Client: How does an antibody grip a site where valines and a proline lie among aspartates and arginines, mixing greasy surface with both charges? My target is a DUF4873 domain-containing protein from Mycobacteriaceae.

Target sequence: MTAHDDGVYAGPASLVVDDQRHPVRIRLTGHLNAFDGHYHWQGTVHDAPAEVKAGRAVVLCIGDRDAPARLLEHTAAGDLMISGTGCPPFWP

Starting antibody Fv: VH: QVQLVQSGAEVKKPGASVKVSCKAFGYVSTNSDIHWVRQAPGQGLEWVGWILPKNGETRYAQKFQGRVTMTRDTSISTAYMELSRLRSDDTAVYYCARPSESFRRALGSWGQGTMVTVSS VL: DIQMTQSPSSVSASVGDRVTIACQASQYINLYLNWYQQRPGKAPQLLIYAAEARHSGVPSRFSGSGSGTDFTLTINSLQPEDFATYYCQQPYSEPWTFGGGTKLEIK

Co-folded model of the target and the binder:
Amino acid sequence: MTAHDDGVYAGPASLVVDDQRHPVRIRLTGHLNAFDGHYHWQGTVHDAPAEVKAGRAVVLCIGDRDAPARLLEHTAAGDLMISGTGCPPFWP
Amino acid sequence: QVQLVQSGAEVKKPGASVKVSCKAFGYVSTNSDIHWVRQAPGQGLEWVGWILPKNGETRYAQKFQGRVTMTRDTSISTAYMELSRLRSDDTAVYYCARPSESFRRALGSWGQGTMVTVSS
Amino acid sequence: DIQMTQSPSSVSASVGDRVTIACQASQYINLYLNWYQQRPGKAPQLLIYAAEARHSGVPSRFSGSGSGTDFTLTINSLQPEDFATYYCQQPYSEPWTFGGGTKLEIK
Repeated sequence: MTAHDDGVYAGPASLVVDDQRHPVRIRLTGHLNAFDGHYHWQGTVHDAPAEVKAGRAVVLCIGDRDAPARLLEHTAAGDLMISGTGCPPFWP
Repeated sequence: QVQLVQSGAEVKKPGASVKVSCKAFGYVSTNSDIHWVRQAPGQGLEWVGWILPKNGETRYAQKFQGRVTMTRDTSISTAYMELSRLRSDDTAVYYCARPSESFRRALGSWGQGTMVTVSS
Repeated sequence: DIQMTQSPSSVSASVGDRVTIACQASQYINLYLNWYQQRPGKAPQLLIYAAEARHSGVPSRFSGSGSGTDFTLTINSLQPEDFATYYCQQPYSEPWTFGGGTKLEIK
């Protein structure tokens, strides 16, 4: 593993689903994809309420930044997966 | 909820300037952009730019650069848009709008609009 | 600049009908697509944000879909209050741009 870069975030966040804000904890990583030239980021959502379902388009908020994302399938451990493309909400 | 109230209709001659105000009522974060969007009669919507009340930072669409100035007075929760060197094709309703609490890139609250008519 | 193309430019429909409005971006905009409703003589109102999310108070008969460059607004079971003009809008890159609008009229 190389040293961490600015493409890693672990901490508090909010998910907006059905126009309702849900506090969560999130762990994200991201990389510039050389094939399409876009930054891709993905990770896991922890402490999401049960009504927050996989497959949904959501808005992920960290501090005063936000970005659209998709909720994906749960991991084997039961955490929701999340992905997005473009400028992530954890960049300064 | 946030309510945006704009100044009244204006009639101007070509070459003049107009300054439209937009006052916010309710909870308003100074760290939330105020956008301006215009609509010529019978036409679609055109984004003019935004101002961030916290620090006065602005961004303008290139076609308005050099003619538009956005300012604010945070003590009275009011944003302003001034458009100079008016032409007849600047005739439009000018709206102010604020982002949704749910997605900052969506305009969730709109003023009632200010008709600006430019005619000789 | 990213150009937004809506189709159709107008549609006549009856109460109870299902209507689909298309919006195409000239470049990739991910999920950064909003829909606004504008009734005659009124300001636009946010309807759908981030391609699929309904704004507070928007009835479930409105649904958005799409990603990338192709997006759709669907209105199931039209009501009298739905007769308005609908605009798509991209907030992906500045300048933010709107589609040309789709006027929905009663048949």

Consultant: All structures here are predicted, and changes in binding are computed from them rather than measured. Numbering is sequential along each chain. Antibody residues are labelled heavy or light; the others are the target's. Each step is compared with the parent sequence, the best so far.

Client: What does heavy S102L do in CDR-H3?

Consultant: Predicted affinity hardly moves, so serine stays. Leucine trades a hydrogen bond to D19 for packing on V16 and D19, perhaps an even exchange.

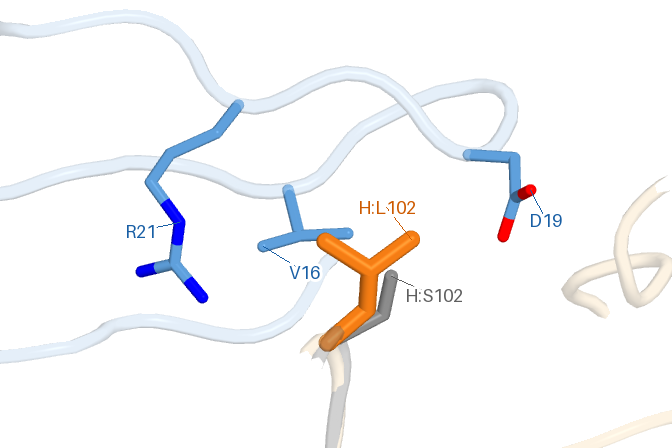
Heavy S102L near V16, D19 and R21, with the old side chain gray, the new orange and target residues blue. Throughout, dashed lines are the polar contacts of just the one model drawn; a bond that most other predictions lack is treated as absent in the text.

Client: And next door, heavy F103V?

Consultant: The modelled interaction gets far weaker. Phenylalanine lies across V59, D66 and P68, whereas valine only grazes V16 and D19, probably too short to fill that space. Hydrogen bonds elsewhere also rearrange.

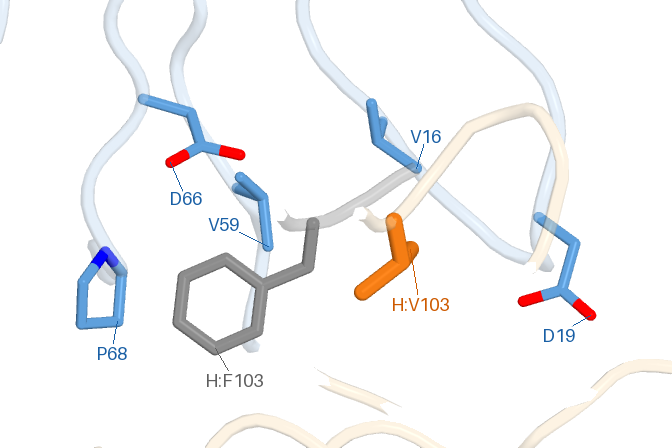
Heavy F103V with target V59, D66 and P68.

Client: What about heavy F103R?

Consultant: It scores far below the parent sequence. Arginine cannot be placed reliably, so blaming the lost ring packing is only an inference.

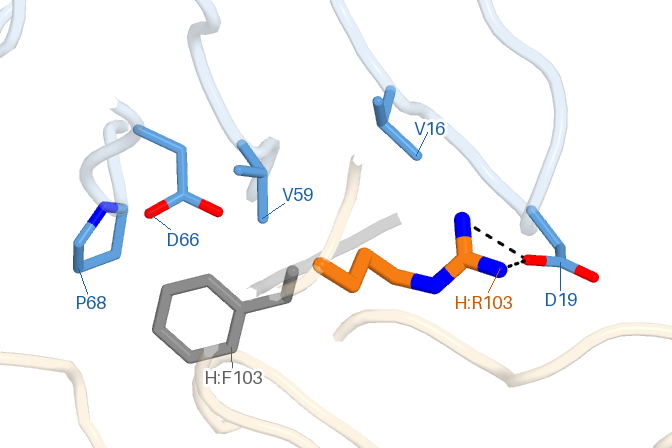
Heavy F103R with target V59, D66 and P68.

Client: How does light N30S fare in CDR-L1?

Consultant: It is computed to be favorable and enters the parent sequence. Serine keeps the hydrogen bond to the T85 backbone, and light Y28 gains packing on T85, though heavy R104 loses its packing on D64. The smaller side chain may let the loop settle closer.

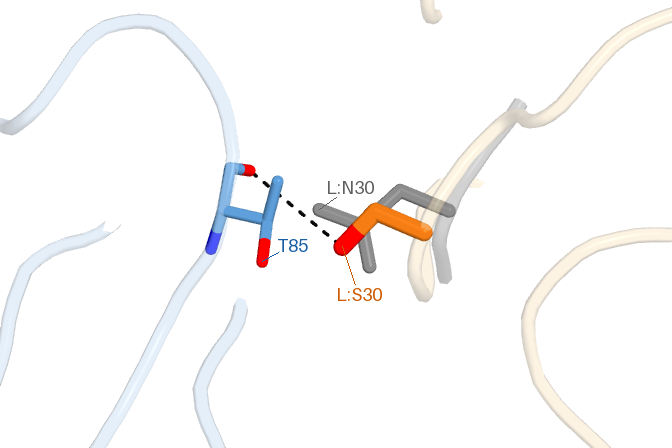
Light N30S beside target T85.

Client: Suppose we take heavy S102E + light S30D?

Consultant: Predicted affinity is lower. Aspartate still bonds to the T85 backbone, but glutamate swaps the D19 hydrogen bond for packing on V16 and D19. Light Y49 and light S56 lose their bonds to D19 too. Repulsion between acids is plausible, but this step isolates neither replacement.

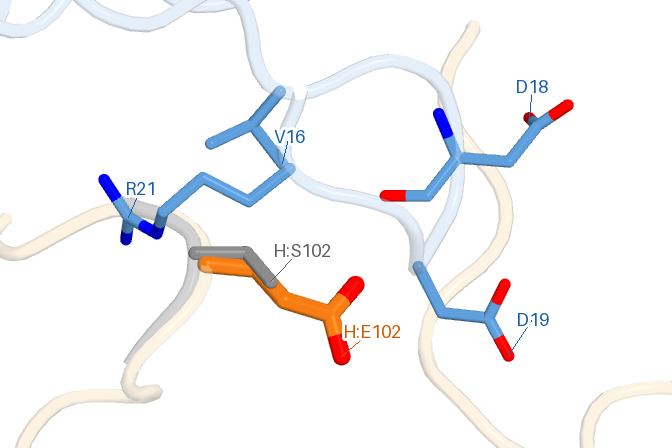
Heavy S102E among target V16, D18, D19 and R21.

Client: What happens with light Y32L in CDR-L1?

Consultant: It is far inferior by the score. Leucine packs on P68 as tyrosine does, but light L31 loses contact with A69. Aromatic faces often sit well against proline, which leucine may not reproduce.

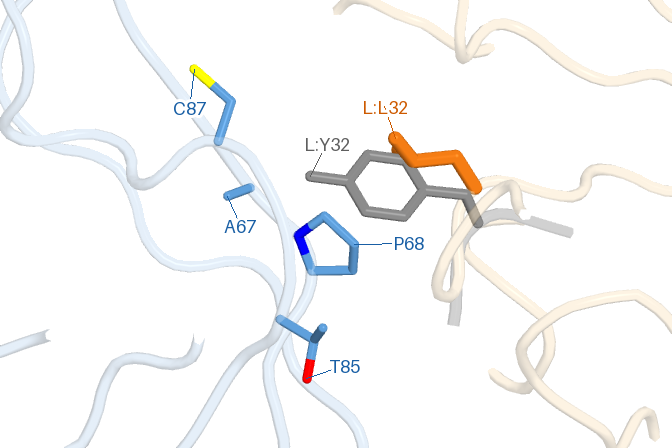
Light Y32L near target A67, P68 and T85.

Client: And light Y28K + light S30Y, in the same loop?

Consultant: The pair scores below the parent sequence. The new tyrosine hydrogen-bonds to H38 and packs on H38 and T85, but serine's bond to the T85 backbone disappears. Lysine holds none of the old tyrosine's contacts with H38 and T85. Either loss could matter.

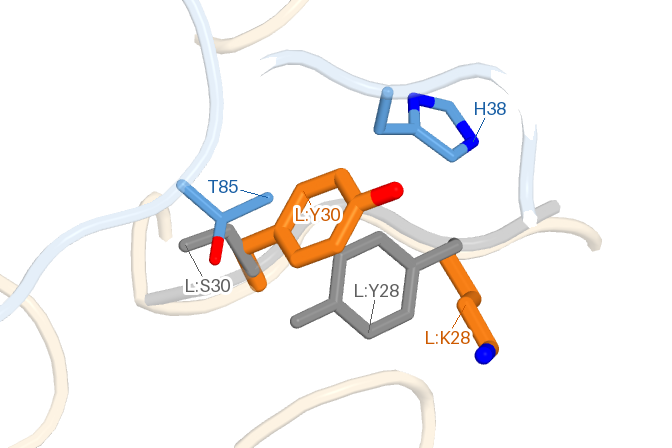
Light Y28K + light S30Y with target H38 and T85.

Client: How about light Y32I?

Consultant: Predicted affinity is much lower. Isoleucine still meets P68, joined by light A50, yet light L31 again loses A69. Hydrophobic contact alone seems a poor substitute for the ring.

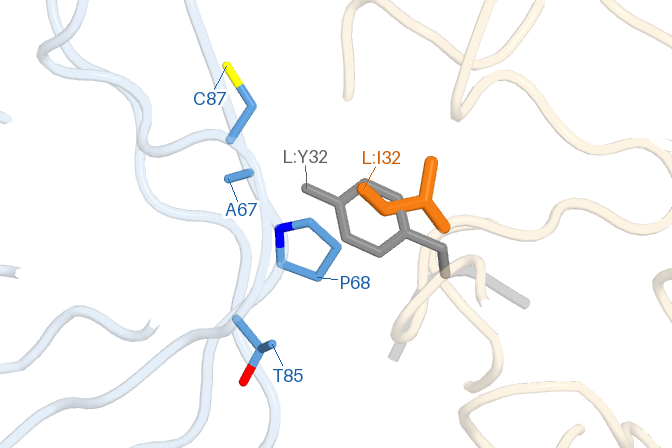
Light Y32I near target A67, P68 and T85.

Client: What comes of heavy S32Y + light Y92F?

Consultant: The modelled interaction gets stronger, and both are carried forward. In CDR-L3, phenylalanine packs against H38, which tyrosine only brushes. Heavy position 32, in CDR-H1, makes no lasting target contact either way. The H38 packing is a possible explanation, but the credit cannot be divided.

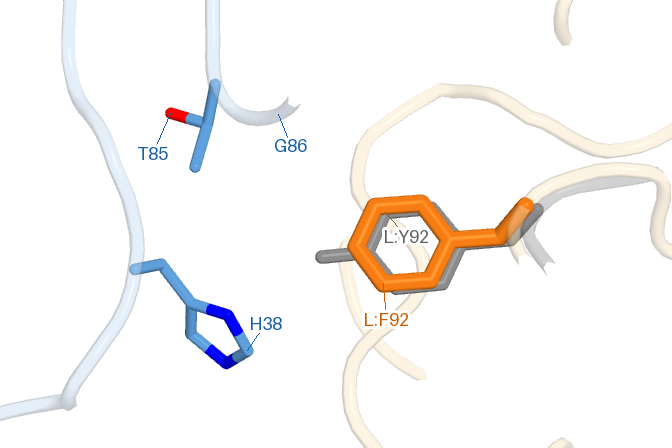
Light Y92F with target H38, T85 and G86.

Client: Where does heavy S102I land?

Consultant: Below the parent sequence, by the score. Like leucine, isoleucine exchanges the D19 hydrogen bond for packing on V16 and D19, but here heavy N31 also loses its bond to D64. Branching near the backbone may disturb the loop, although the parent sequence differs too.

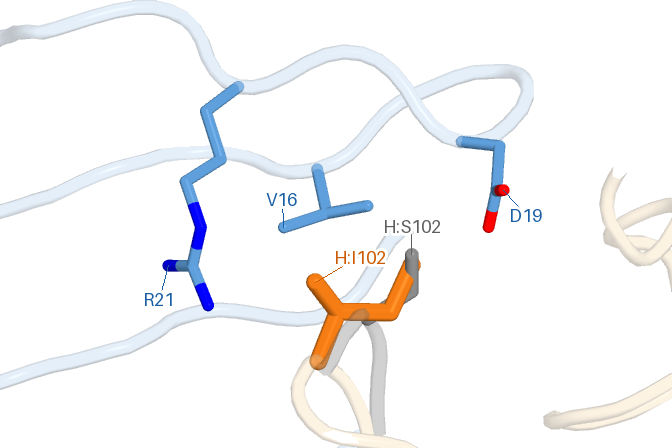
Heavy S102I near target V16, D19 and R21.

Client: And heavy R105F + light Y49H?

Consultant: Together they are computed to be strongly unfavorable. The framework tyrosine hydrogen-bonds to D19 and packs on V59, while histidine scarcely reaches either. The CDR-H3 replacement shifts a glancing contact from C87 to D66 and removes a positive charge near acidic residues. Both may contribute.

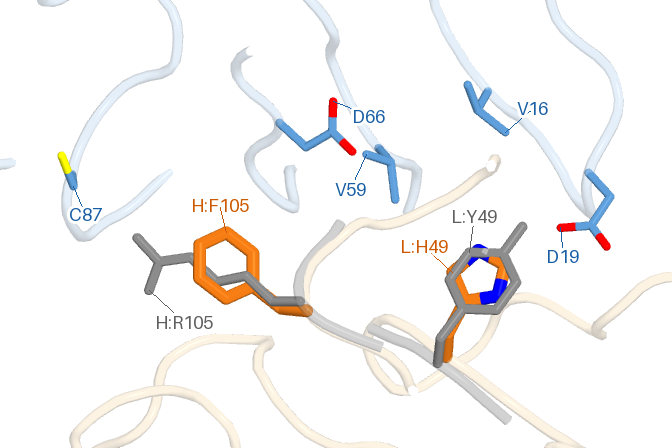
Heavy R105F + light Y49H with target D19, V59, D66 and C87.

Client: What does heavy R104E do in CDR-H3?

Consultant: It makes the modelled interaction far weaker. The backbone bond and packing with D66 survive, but arginine's hydrogen bond to the D64 backbone goes. Glutamate also puts a negative charge beside D66, which probably repels it.

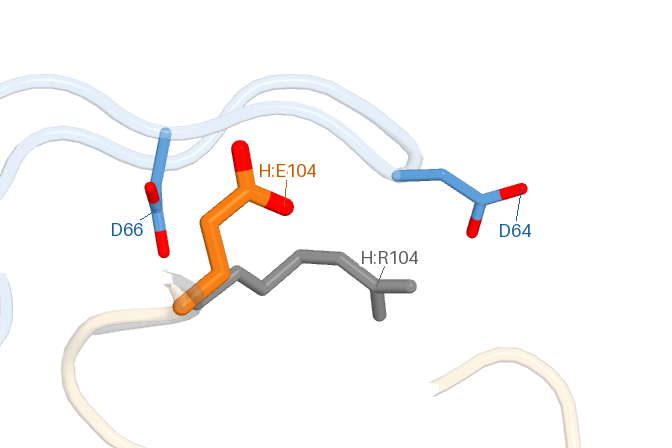
Heavy R104E beside target D64 and D66.

Client: What about light Y32I + light Y49R?

Consultant: This step scores far below the parent sequence. It removes tyrosines that contact P68, D19 and V59, and the new side chains' positions are too uncertain to interpret. Light Y32I is already costly alone, so arginine's share is unknown.

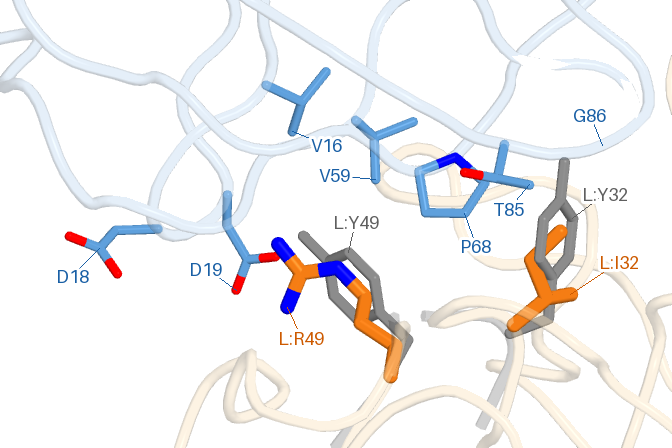
Light Y32I + light Y49R with target D19, V59 and P68.

Client: How does light L31F + light S56R compare?

Consultant: It is inferior by the score. Arginine in CDR-L2 keeps the backbone bond to D19 and adds a salt bridge. In CDR-L1, however, leucine touches A57, P68, A69 and R70, and phenylalanine keeps only P68 and R70. Poorer fit may outweigh the charge pairing, though neither replacement appears alone.

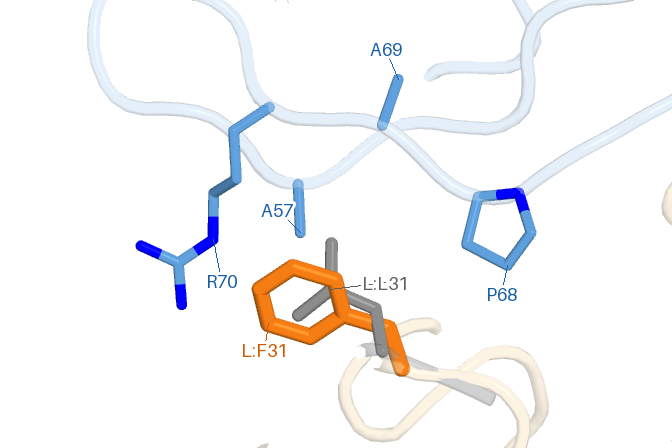
Light L31F among target A57, P68, A69 and R70.

Client: And heavy F103V on the current parent sequence?

Consultant: Predicted affinity is again much lower. Valine now packs on V16 and V59 but misses D66 and P68, and added contacts with D19 and R21 elsewhere apparently cannot compensate.

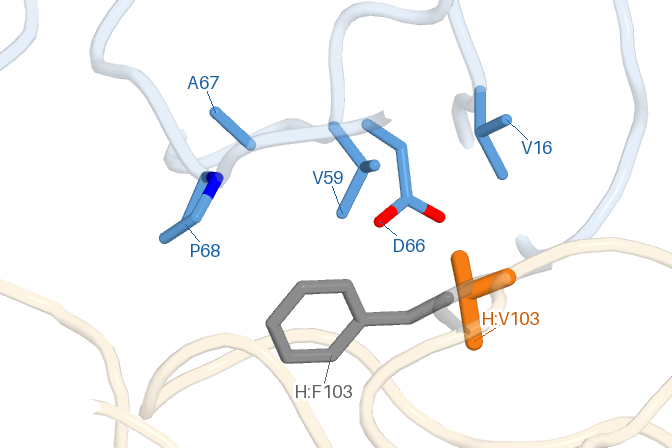
Heavy F103V with target V16, V59, D66 and P68.

Client: What about light S30D alone?

Consultant: It is computed to be unfavorable. Both residues pack on T85 and bond to its backbone, so the contacts do not explain this. Partly burying a charge is one possible cost.

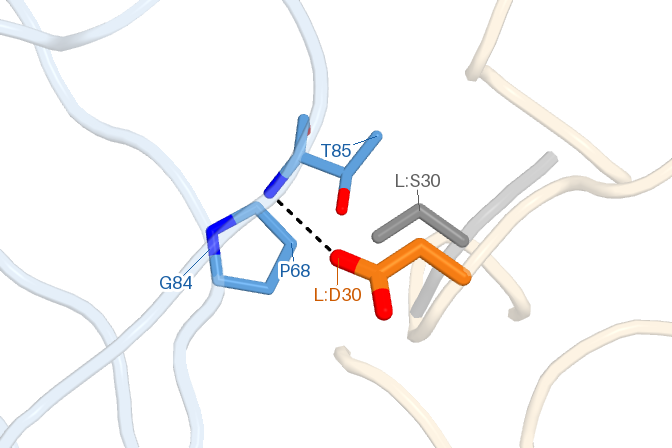
Light S30D near target P68, G84 and T85.

Client: What happens with light A53N in CDR-L2?

Consultant: Predicted affinity is higher, and asparagine joins the parent sequence. Alanine has no stable contact, whereas asparagine hydrogen-bonds to R56 and the backbones of D18 and A57. Light E52 gains a salt bridge and backbone bond with R56, and light Y49 bonds to the D19 backbone. An amide both donates and accepts hydrogen bonds, which may anchor this loop.

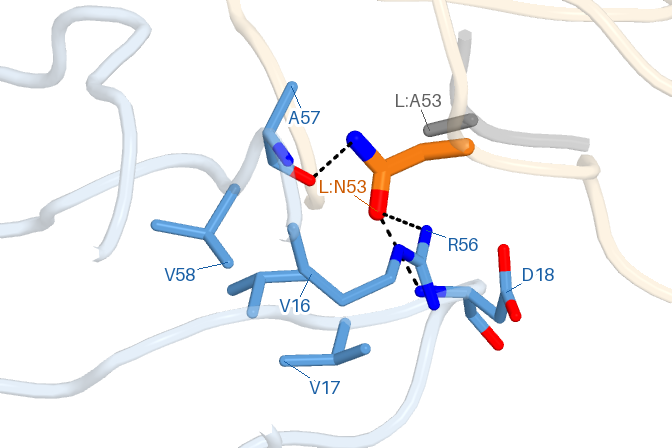
Light A53N with target D18, R56 and A57.

Client: And heavy E101T in CDR-H3?

Consultant: It scores level with the parent sequence, so glutamate stays. Both bond to R21 through their own backbone, which probably makes the side chain less important.

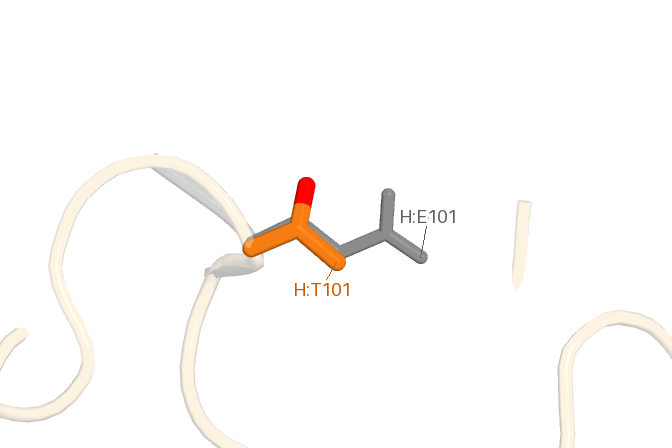
Close-up of heavy E101T.

Client: Which design is best overall?

Consultant: The one carrying heavy S32Y + light N30S + light A53N + light Y92F. It is far superior to the start by the score, and its interface is predicted with confidence.

Its sequence: VH: QVQLVQSGAEVKKPGASVKVSCKAFGYVSTNYDIHWVRQAPGQGLEWVGWILPKNGETRYAQKFQGRVTMTRDTSISTAYMELSRLRSDDTAVYYCARPSESFRRALGSWGQGTMVTVSS VL: DIQMTQSPSSVSASVGDRVTIACQASQYISLYLNWYQQRPGKAPQLLIYAAENRHSGVPSRFSGSGSGTDFTLTINSLQPEDFATYYCQQPFSEPWTFGGGTKLEIK

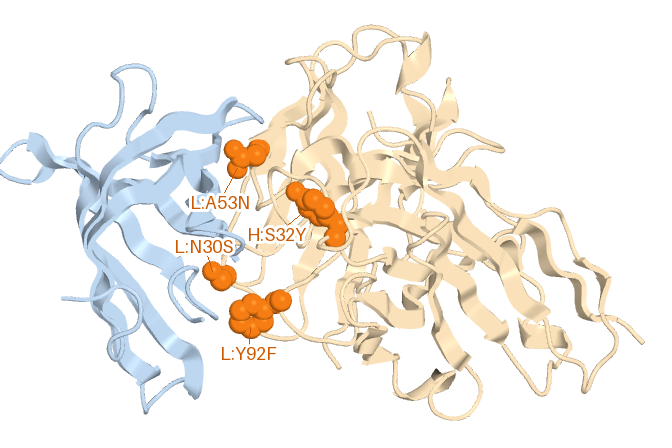
The final complex, with the target pale blue, the antibody pale orange and side chains that differ from the start as orange spheres.

Client: So what does this target want from a binder?

Consultant: The predictions favor aromatic rings over V59 and P68: heavy F103, light Y32 and, on evidence from paired replacements, light Y49. Paired steps also point to leucine at light 31, and to light Y28 and light F92 against H38. Around that packing, the predictions favor neutral polar side chains that reach target backbone, light S30 and light N53, and positively charged heavy R104 beside D64 and D66.

Heavy 101 tolerates threonine, and heavy 102 tolerates leucine, though isoleucine scores lower. For predicted affinity, avoid exchanging the central rings for aliphatic or charged side chains, and avoid acids at heavy 104 and light 30.